Student: One target lysine stands out here, a positive charge on a helix lined with glutamates. The target is a bacterial P-II family nitrogen regulator, and the binder is a nanobody, numbered sequentially along its chain.

Target: MKEIKAYIRRDEINEVVEKLQAAGAPGVSVIEIHPVGYGYEANRFEPHAARLVDRYRHLAIVKLEIMCGDEQVNTLLEVVQSSCRTDNPGDGMLFVSDVVDAVRIRDGVRGQQALRGGRTVATVKPVA

Starting nanobody: QVQLVESGGGLVQAGGSLRLSCAASGSISNIIDMGWYRQAPGKQRELVAVIYSSGLAVYADSVEGRSTISSDNAKNTVYLQLSSLKPEDTAVYYCNAKVKLPSPYGLKKHYWGQGTQVTVSS

In silico complex, binder last:
């Protein structure tokens, strides 16, 4: 099993999640973040905005977490990279890590079978 | 700027097939991907299929196994072959191109065709 961590522009969320579902992703978690570093400071910054999130609105990045089978990794990476690539700063980052085990809380099923819940669609919505 | 022209829609009996075409023109070197979406009356527009410049194609569950998206780079044209058509496939089908804009911040824009009606009778 693998975890894919994808840091992408916020305006890509709905499209990328839809395409990941079509590519067979077992599920997608969408996580609001406030990134610092990784070259995000090279993007436009609005220092006069009253709220922190509004000061970085052109740098609005979200994190996606995708737990998947080893066989799915390359396809899901390509979906995200191809969908988000513009050859500009802020296109995002992809990381892949090993997942040594998974446990489905409902019934205690372990391992890769725990990802098979009969649903392939993530229902996580963007935070308003 | 990108212009998209769809063709190939029409009336077809259930179980039939259609091939939709989308010709792209204008600033086509900036295209990231192309695809097909559809919208039935009273429904939201939904993804049908998308093809990336790599040749990777992904399909919505509703059409997987019954559709093929392909490209002809020489003609800057993307095709959607639909088969085993059902009345539920009745919709306006829209071609879409995702295009990167000239910006240091990675701005993108979707261009849409005018749509082509597909009607599947039972």
């Amino acid at each position: 099993m693998k975890e894919i961590k994808a840091y992408i522009r916020r305006d890509e969320i709905n499209e990328v999640v839809e395409k990941l579902q079509a590519a067979g992703a077992p599920g997608v978690s969408v996580i609001e973040i406030h990134p610092v570093g990784y070259g995000y400071e090279a993007n436009r910054f609005e220092p006069h905005a009253a709220r922190l999130v509004d000061r970085y609105r052109h740098l609005a990045i979200v994190k996606l977490e995708i737990m998947c089978g080893d066989e799915q990794v390359n396809t899901l990476l390509e979906v995200v990279q191809s969908s988000c690539r513009t050859d500009n700063p802020g296109d995002g980052m992809l990381f892949v890590s090993d997942v040594v085990d998974a446990v489905r809380i409902r019934d205690g099923v372990r391992g890769q079978q725990a990802l098979r819940g009969g649903r392939t669609v993530a229902t996580v919505k963007p935070v308003a | 700027q990108v212009q998209l022209v769809e063709s190939g829609g029409g009336l077809v009996q259930a179980g039939g097939s259609l091939r939709l075409s989308c010709a792209a023109s204008g600033s086509i070197s900036n295209i990231i991907d192309m695809g097909w979406y559809r919208q039935a009356p009273g429904k939201q527009r939904e993804l049908v299929a998308v093809i990336y410049s790599s040749g990777l194609a992904v399909y919505a569950d509703s059409v997987e196994g019954r559709s093929t998206i392909s490209s002809d780079n020489a003609k800057n044209t993307v095709y959607l072959q639909l088969s085993s058509l059902k009345p539920e496939d009745t919709a306006v089908y829209y071609c879409n191109a995702k295009v990167k804009l000239p910006s240091p911040y990675g701005l993108k824009k979707h261009y849409w065709g005018q749509g082509t009606q597909v009607t599947v009778s039972s």

Tutor: That is the target's Lys19, near Glu12, Glu15 and Glu18. The site also includes a second helix, carrying Glu78 to Cys84, and the loop from Arg85 to Asn88. All structures and binding effects here are computed predictions, not laboratory measurements.

Student: What does D33N+L56I+G106R do to the starting design?

Tutor: Predicted binding is greatly reduced, and no reliable pose emerges. The binder's Asp33, in CDR1, had a salt bridge to the target's Lys19, which neutral asparagine cannot form. Its Leu56, in CDR2, lay against Glu78, while Gly106, in CDR3, only grazed the target near Arg9. Any of these mutations could be responsible.

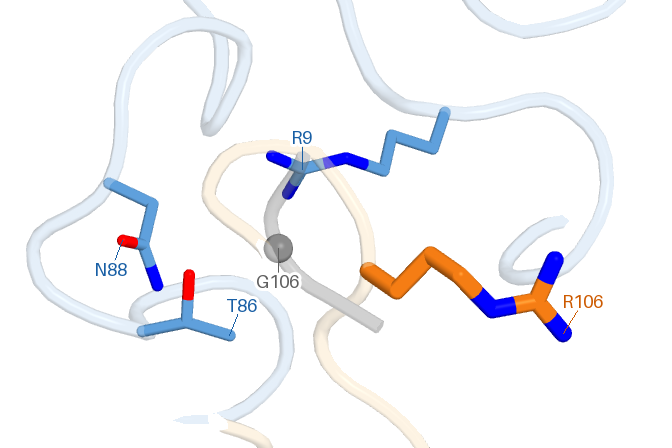
G106R laid onto the earlier pose near Arg9, Thr86 and Asn88, with the old side chain gray, the new one orange and target residues blue. Here and below, any dashes link polar atoms that lie close in one sampled model; the text follows the consensus of the predictions, so the two can differ.

Student: How does I32F alone fare?

Tutor: The predicted effect is negative. The binder's Ile32 only brushed the target's Ser82 and Arg85, whereas phenylalanine rests on Arg85 and Thr86. However, the pose shifts, and CDR3 loses contacts with the target's Glu12, Thr86 and Asn88. The ring may cost more elsewhere than it gains locally.

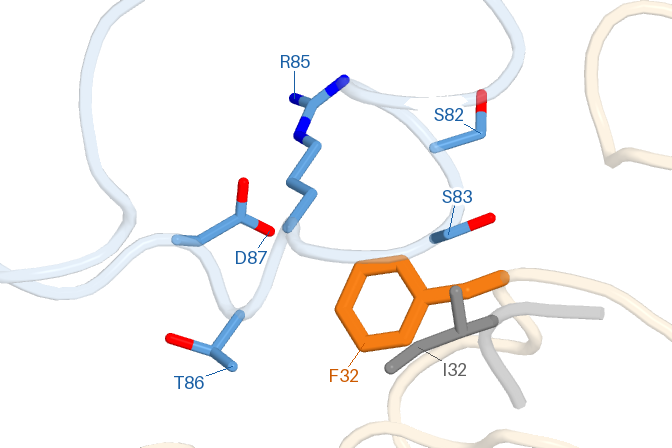
I32F beside the target's Ser82, Arg85 and Thr86.

Student: And I32F+K98Y?

Tutor: Predicted binding is reduced. The binder's Lys98, in CDR3, formed salt bridges with the target's Glu12 and Glu15 and a hydrogen bond to the Ser83 backbone. Tyrosine merely packs against Glu15 and Ser83, and Phe32 now scarcely reaches the target. The pose moves, pulling the binder's Leu47 off Glu18 and Val50 off Lys19. Losing the charge plausibly hurts, but I32F is unfavorable by itself.

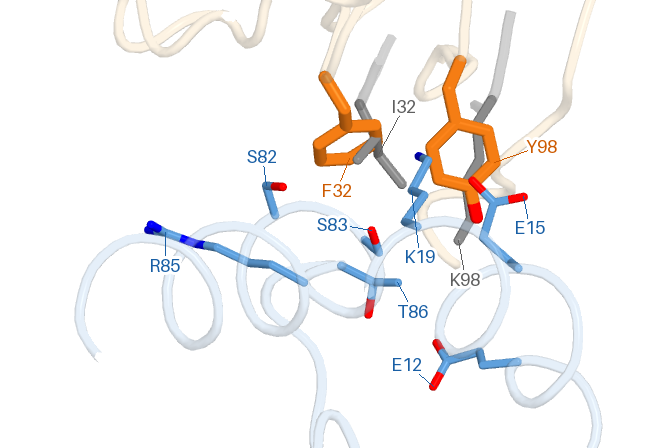
K98Y+I32F with the target's Glu12, Glu15, Ser83 and Arg85.

Student: What about I32V+V58L+Y105R?

Tutor: The predicted effect is positive, making this the best design so far. In CDR2, Val58 lay on the target's Ala22 and Ala23; the longer leucine reaches Lys19, Ala23 and Val79, spanning both helices. Val32 hardly touches Ser82. Arg105 makes a backbone hydrogen bond to the target's Asn88, replacing tyrosine's contacts with Arg9 and Asn43. Better hydrophobic filling by Leu58 is a plausible cause, though this trial cannot isolate it.

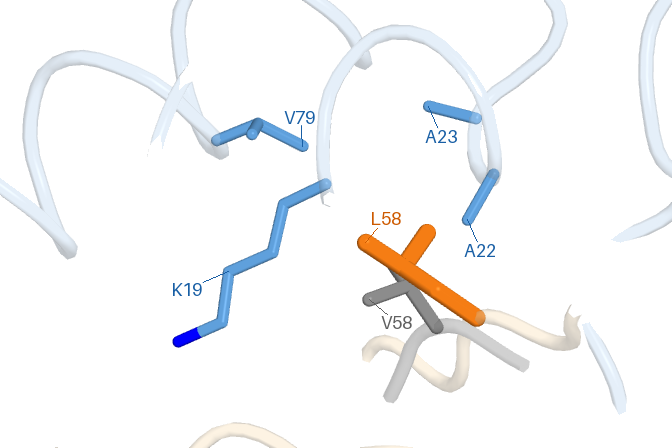
V58L among the target's Lys19, Ala22, Ala23 and Val79.

Student: From that design, what does V32N+L58V+K98Y do?

Tutor: It has a large negative predicted effect. Asn32 gains a hydrogen bond to the target's Ser82 backbone, but Val58 retreats to the alanines, and Tyr98 keeps only packing on Glu15. The binder's framework Leu47 also leaves Glu18. The new bond apparently cannot make up for the lost packing and salt bridges.

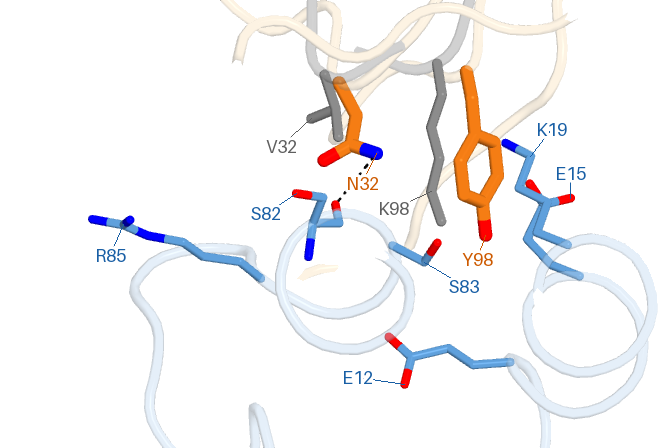
K98Y+V32N near the target's Glu12, Glu15, Ser82 and Ser83.

Student: How about I51P+Y52R+Y59W, all in CDR2?

Tutor: Predicted binding is sharply reduced, with no dependable pose. The binder's Tyr52 had packed on the target's Ser82 and hydrogen-bonded to Ser83, while Ile51 and Tyr59 had little or no contact. Proline might distort the strand, or arginine might substitute poorly for the ring.

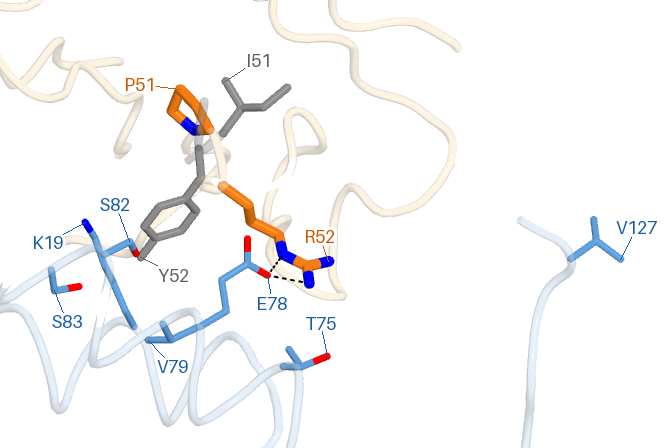
Y52R+I51P with the target's Lys19, Val79, Ser82 and Ser83.

Student: And Y52E+A57V+S103D?

Tutor: The predicted effect is strongly negative, and the model cannot place the binder with confidence. Ala57 had no steady target contact, and Ser103 only skimmed the target's Asn88. Swapping the contacting ring of Tyr52 for a charge is the natural suspect, but it is not tested alone.

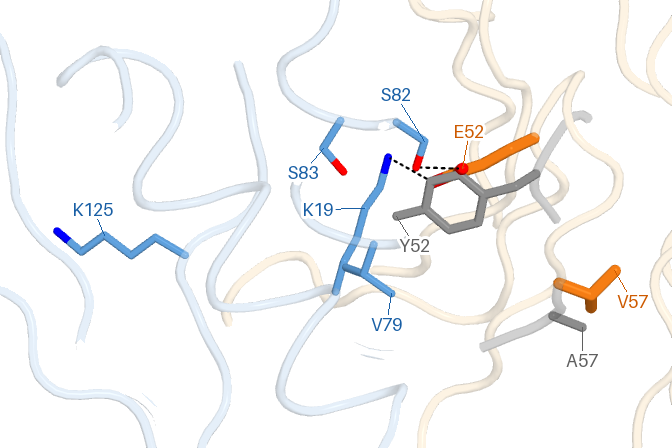
Y52E+A57V near the target's Val79, Ser82 and Ser83.

Student: What happens with D33T+R105L?

Tutor: Predicted binding is much reduced, again without a trustworthy pose. Threonine cannot keep Asp33's salt bridge to the target's Lys19. Arg105 bonded to Asn88 through its backbone, which leucine could in principle also do. That points tentatively toward binder position 33.

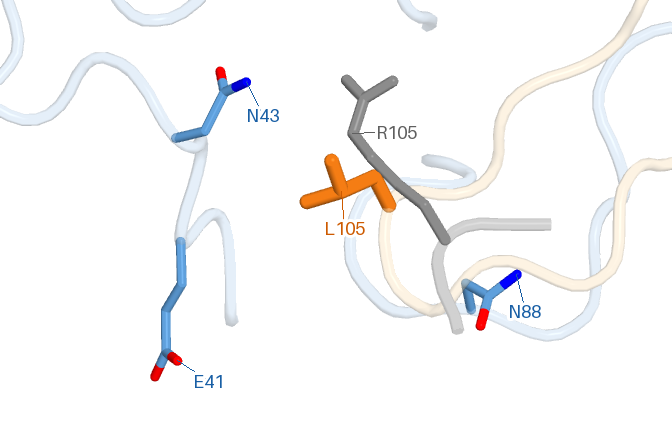
R105L near the target's Glu41, Asn43 and Asn88.

Student: What does K108L do?

Tutor: Predicted binding is improved, and this becomes the best design so far. The binder's Lys108, in CDR3, lay on the target's Cys84 and Thr86 and hydrogen-bonded to the Ser83 backbone. Leucine keeps the packing without that bond, and the binder's Lys98 loses its salt bridge to Glu12. The contacts alone don't explain the gain; perhaps this patch prefers a nonpolar side chain to a partly buried charge.

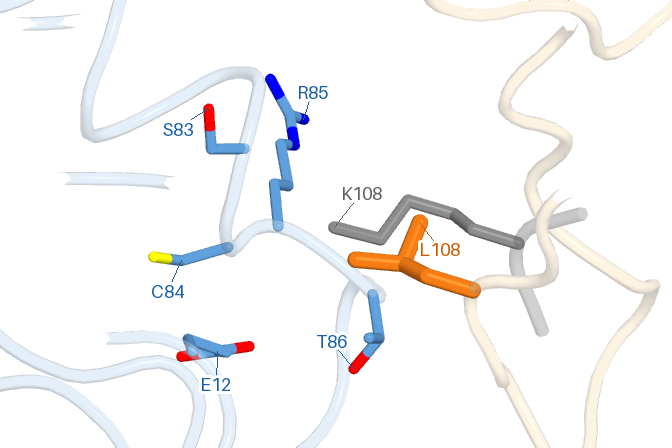
K108L beside the target's Ser83, Cys84 and Thr86.

Student: With Leu108 in place, what about L56E+P104Y+H110N?

Tutor: The predicted effect is heavily negative, and the pose is uncertain. The binder's Leu56 sat against the target's Thr75 and Glu78, so glutamate there could meet a like charge. His110 had a hydrogen bond to the target's Glu15, and Pro104, though hardly touching Asn88, may have shaped CDR3. These possibilities cannot be separated.

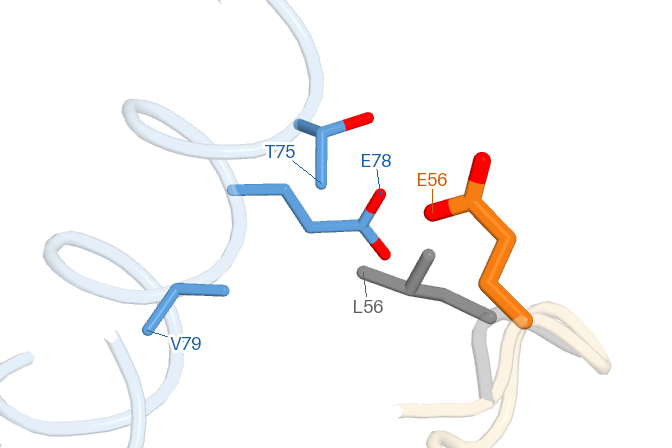
L56E laid onto the earlier pose by the target's Thr75, Glu78 and Val79.

Student: And Y52P+S54Y?

Tutor: Predicted binding is reduced by a wide margin, with no convincing pose. Proline removes the ring that lay on the target's Ser82 and constrains the CDR2 backbone. Tyrosine puts a bulky group where the binder's small Ser54 hydrogen-bonded to Glu78. Either could disturb the fit against this helix.

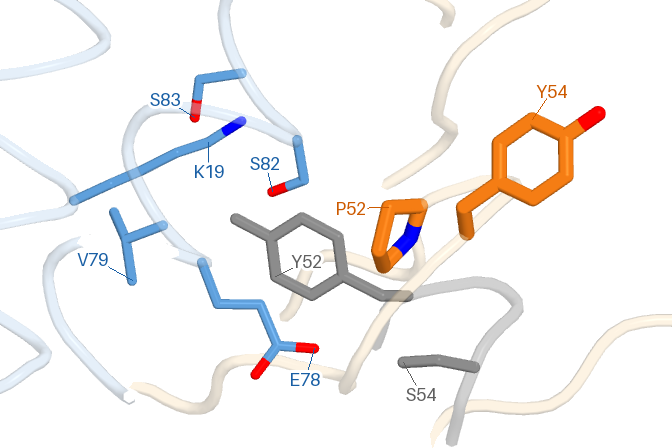
Y52P+S54Y with the target's Glu78, Val79 and Ser82.

Student: How does Y52F+K100R fare?

Tutor: Its predicted effect is positive, so both mutations join the best design so far. Tyr52 was by now only packing on the target's Ser82; phenylalanine also reaches the nonpolar Val79. In CDR3, Arg100 gives up lysine's salt bridge to the target's Asp87 but keeps Thr86, lies along Arg85 and hydrogen-bonds to its backbone. The closer fit seems to outweigh the neighboring like charges, though either mutation could supply the gain.

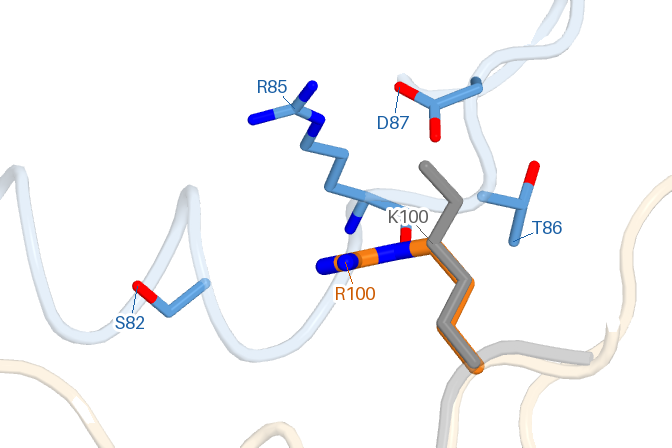
K100R beside the target's Arg85, Thr86 and Asp87.

Student: What does F52Y+L108K do to that design?

Tutor: Predicted binding is reduced. Tyr52 loses the target's Val79, while Lys108 packs from Ser83 to Thr86 and hydrogen-bonds to the Ser83 and Arg85 backbones. Extra contacts need not mean a better design. Since K108L helps alone, the returning lysine probably contributes to the loss.

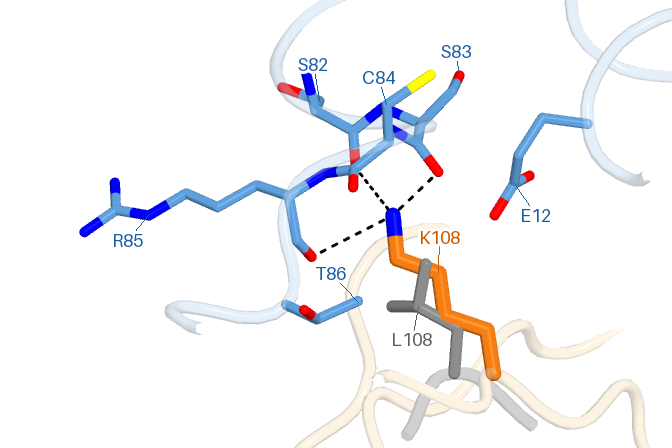
L108K along the target's Ser83, Cys84, Arg85 and Thr86.

Student: What about K98R?

Tutor: The predicted effect is negative, although the charge is kept. Arginine retains the salt bridge to the target's Glu15, bonds to its backbone and to Ser83, and presses against Lys19. The pose shifts: the binder's Tyr37 gains hydrogen bonds to Glu18 and Lys19, but Asp33 loses its salt bridge and Leu47 its backbone bond to Glu18. This spot seems sensitive to shape as well as charge.

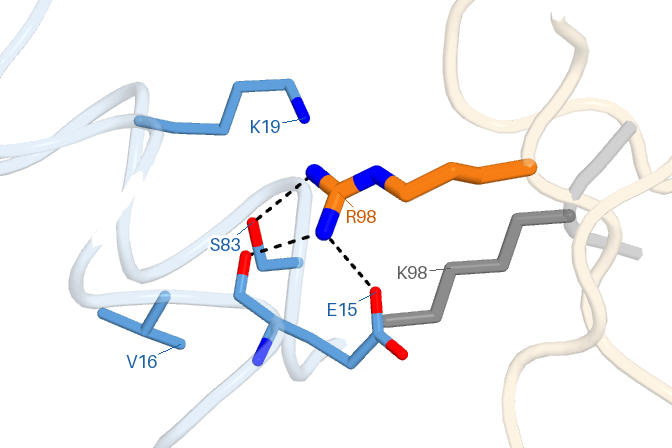
K98R among the target's Glu15, Lys19 and Ser83.

Student: And D33Y+R100S+R105F?

Tutor: Predicted binding is essentially unchanged, so these mutations are not kept. Tyr33 replaces the salt bridge with packing and hydrogen bonds to the target's Glu15 and Lys19, removing a like-charge pairing with Glu15. Ser100 largely lets go of Arg85 and Thr86, and Phe105 remains peripheral. The binder's Tyr37 engages Glu18 and Lys19, while Leu47 and His110 lose hydrogen bonds. Gains and losses may cancel, but position 33 evidently need not be acidic.

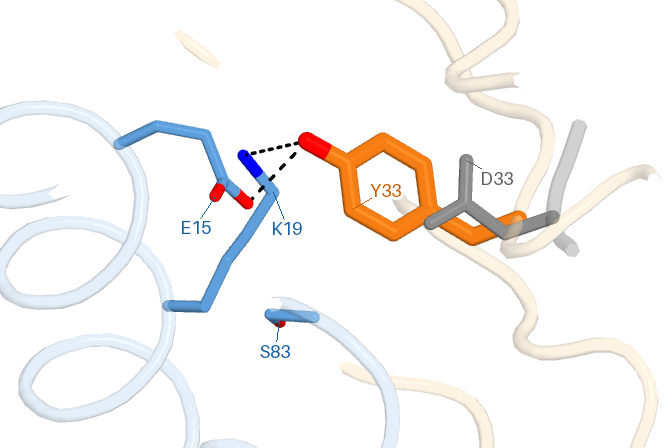
D33Y with the target's Glu15, Lys19 and Ser83.

Student: Which design is best overall?

Tutor: The one carrying I32V+Y52F+V58L+K100R+Y105R+K108L. Its predicted binding is greatly improved over the start, and its modelled interface is confident.

Final nanobody: QVQLVESGGGLVQAGGSLRLSCAASGSISNIVDMGWYRQAPGKQRELVAVIFSSGLALYADSVEGRSTISSDNAKNTVYLQLSSLKPEDTAVYYCNAKVRLPSPRGLLKHYWGQGTQVTVSS

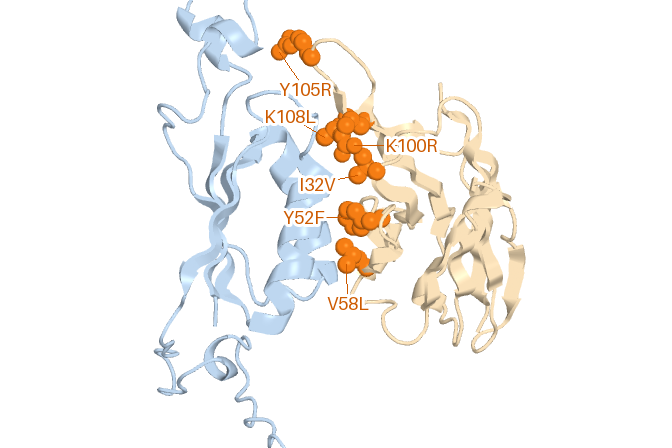
The final complex, with the target pale blue, the binder pale orange and side chains that differ from the start as orange spheres.

Student: So what does this target want from a binder?

Tutor: The predictions favor nonpolar packing around a polar center. On the binder, that means Leu58 over the target's Lys19, Ala22, Ala23 and Val79, Phe52 on Val79 and Ser82, Leu56 against Thr75 and Glu78, and Leu108 on Cys84 and Thr86. Of these, only Leu108 is supported by a single mutation.

At the center, they favor lysine at binder position 98, pairing with the target's Glu15 and the Ser83 backbone, and a partner for Lys19 at position 33, either aspartate or possibly tyrosine. Around it, the best design has Leu47's backbone bonded to the target's Glu18, Ser54 to Glu78, His110 to Glu15 and Arg100 to the Arg85 backbone.

They disfavor phenylalanine at binder position 32, arginine at 98 and lysine at 108. With less certainty, because other mutations came along, they also argue against tyrosine at 98, asparagine or threonine at 33, a charge or proline at 52, and glutamate at 56.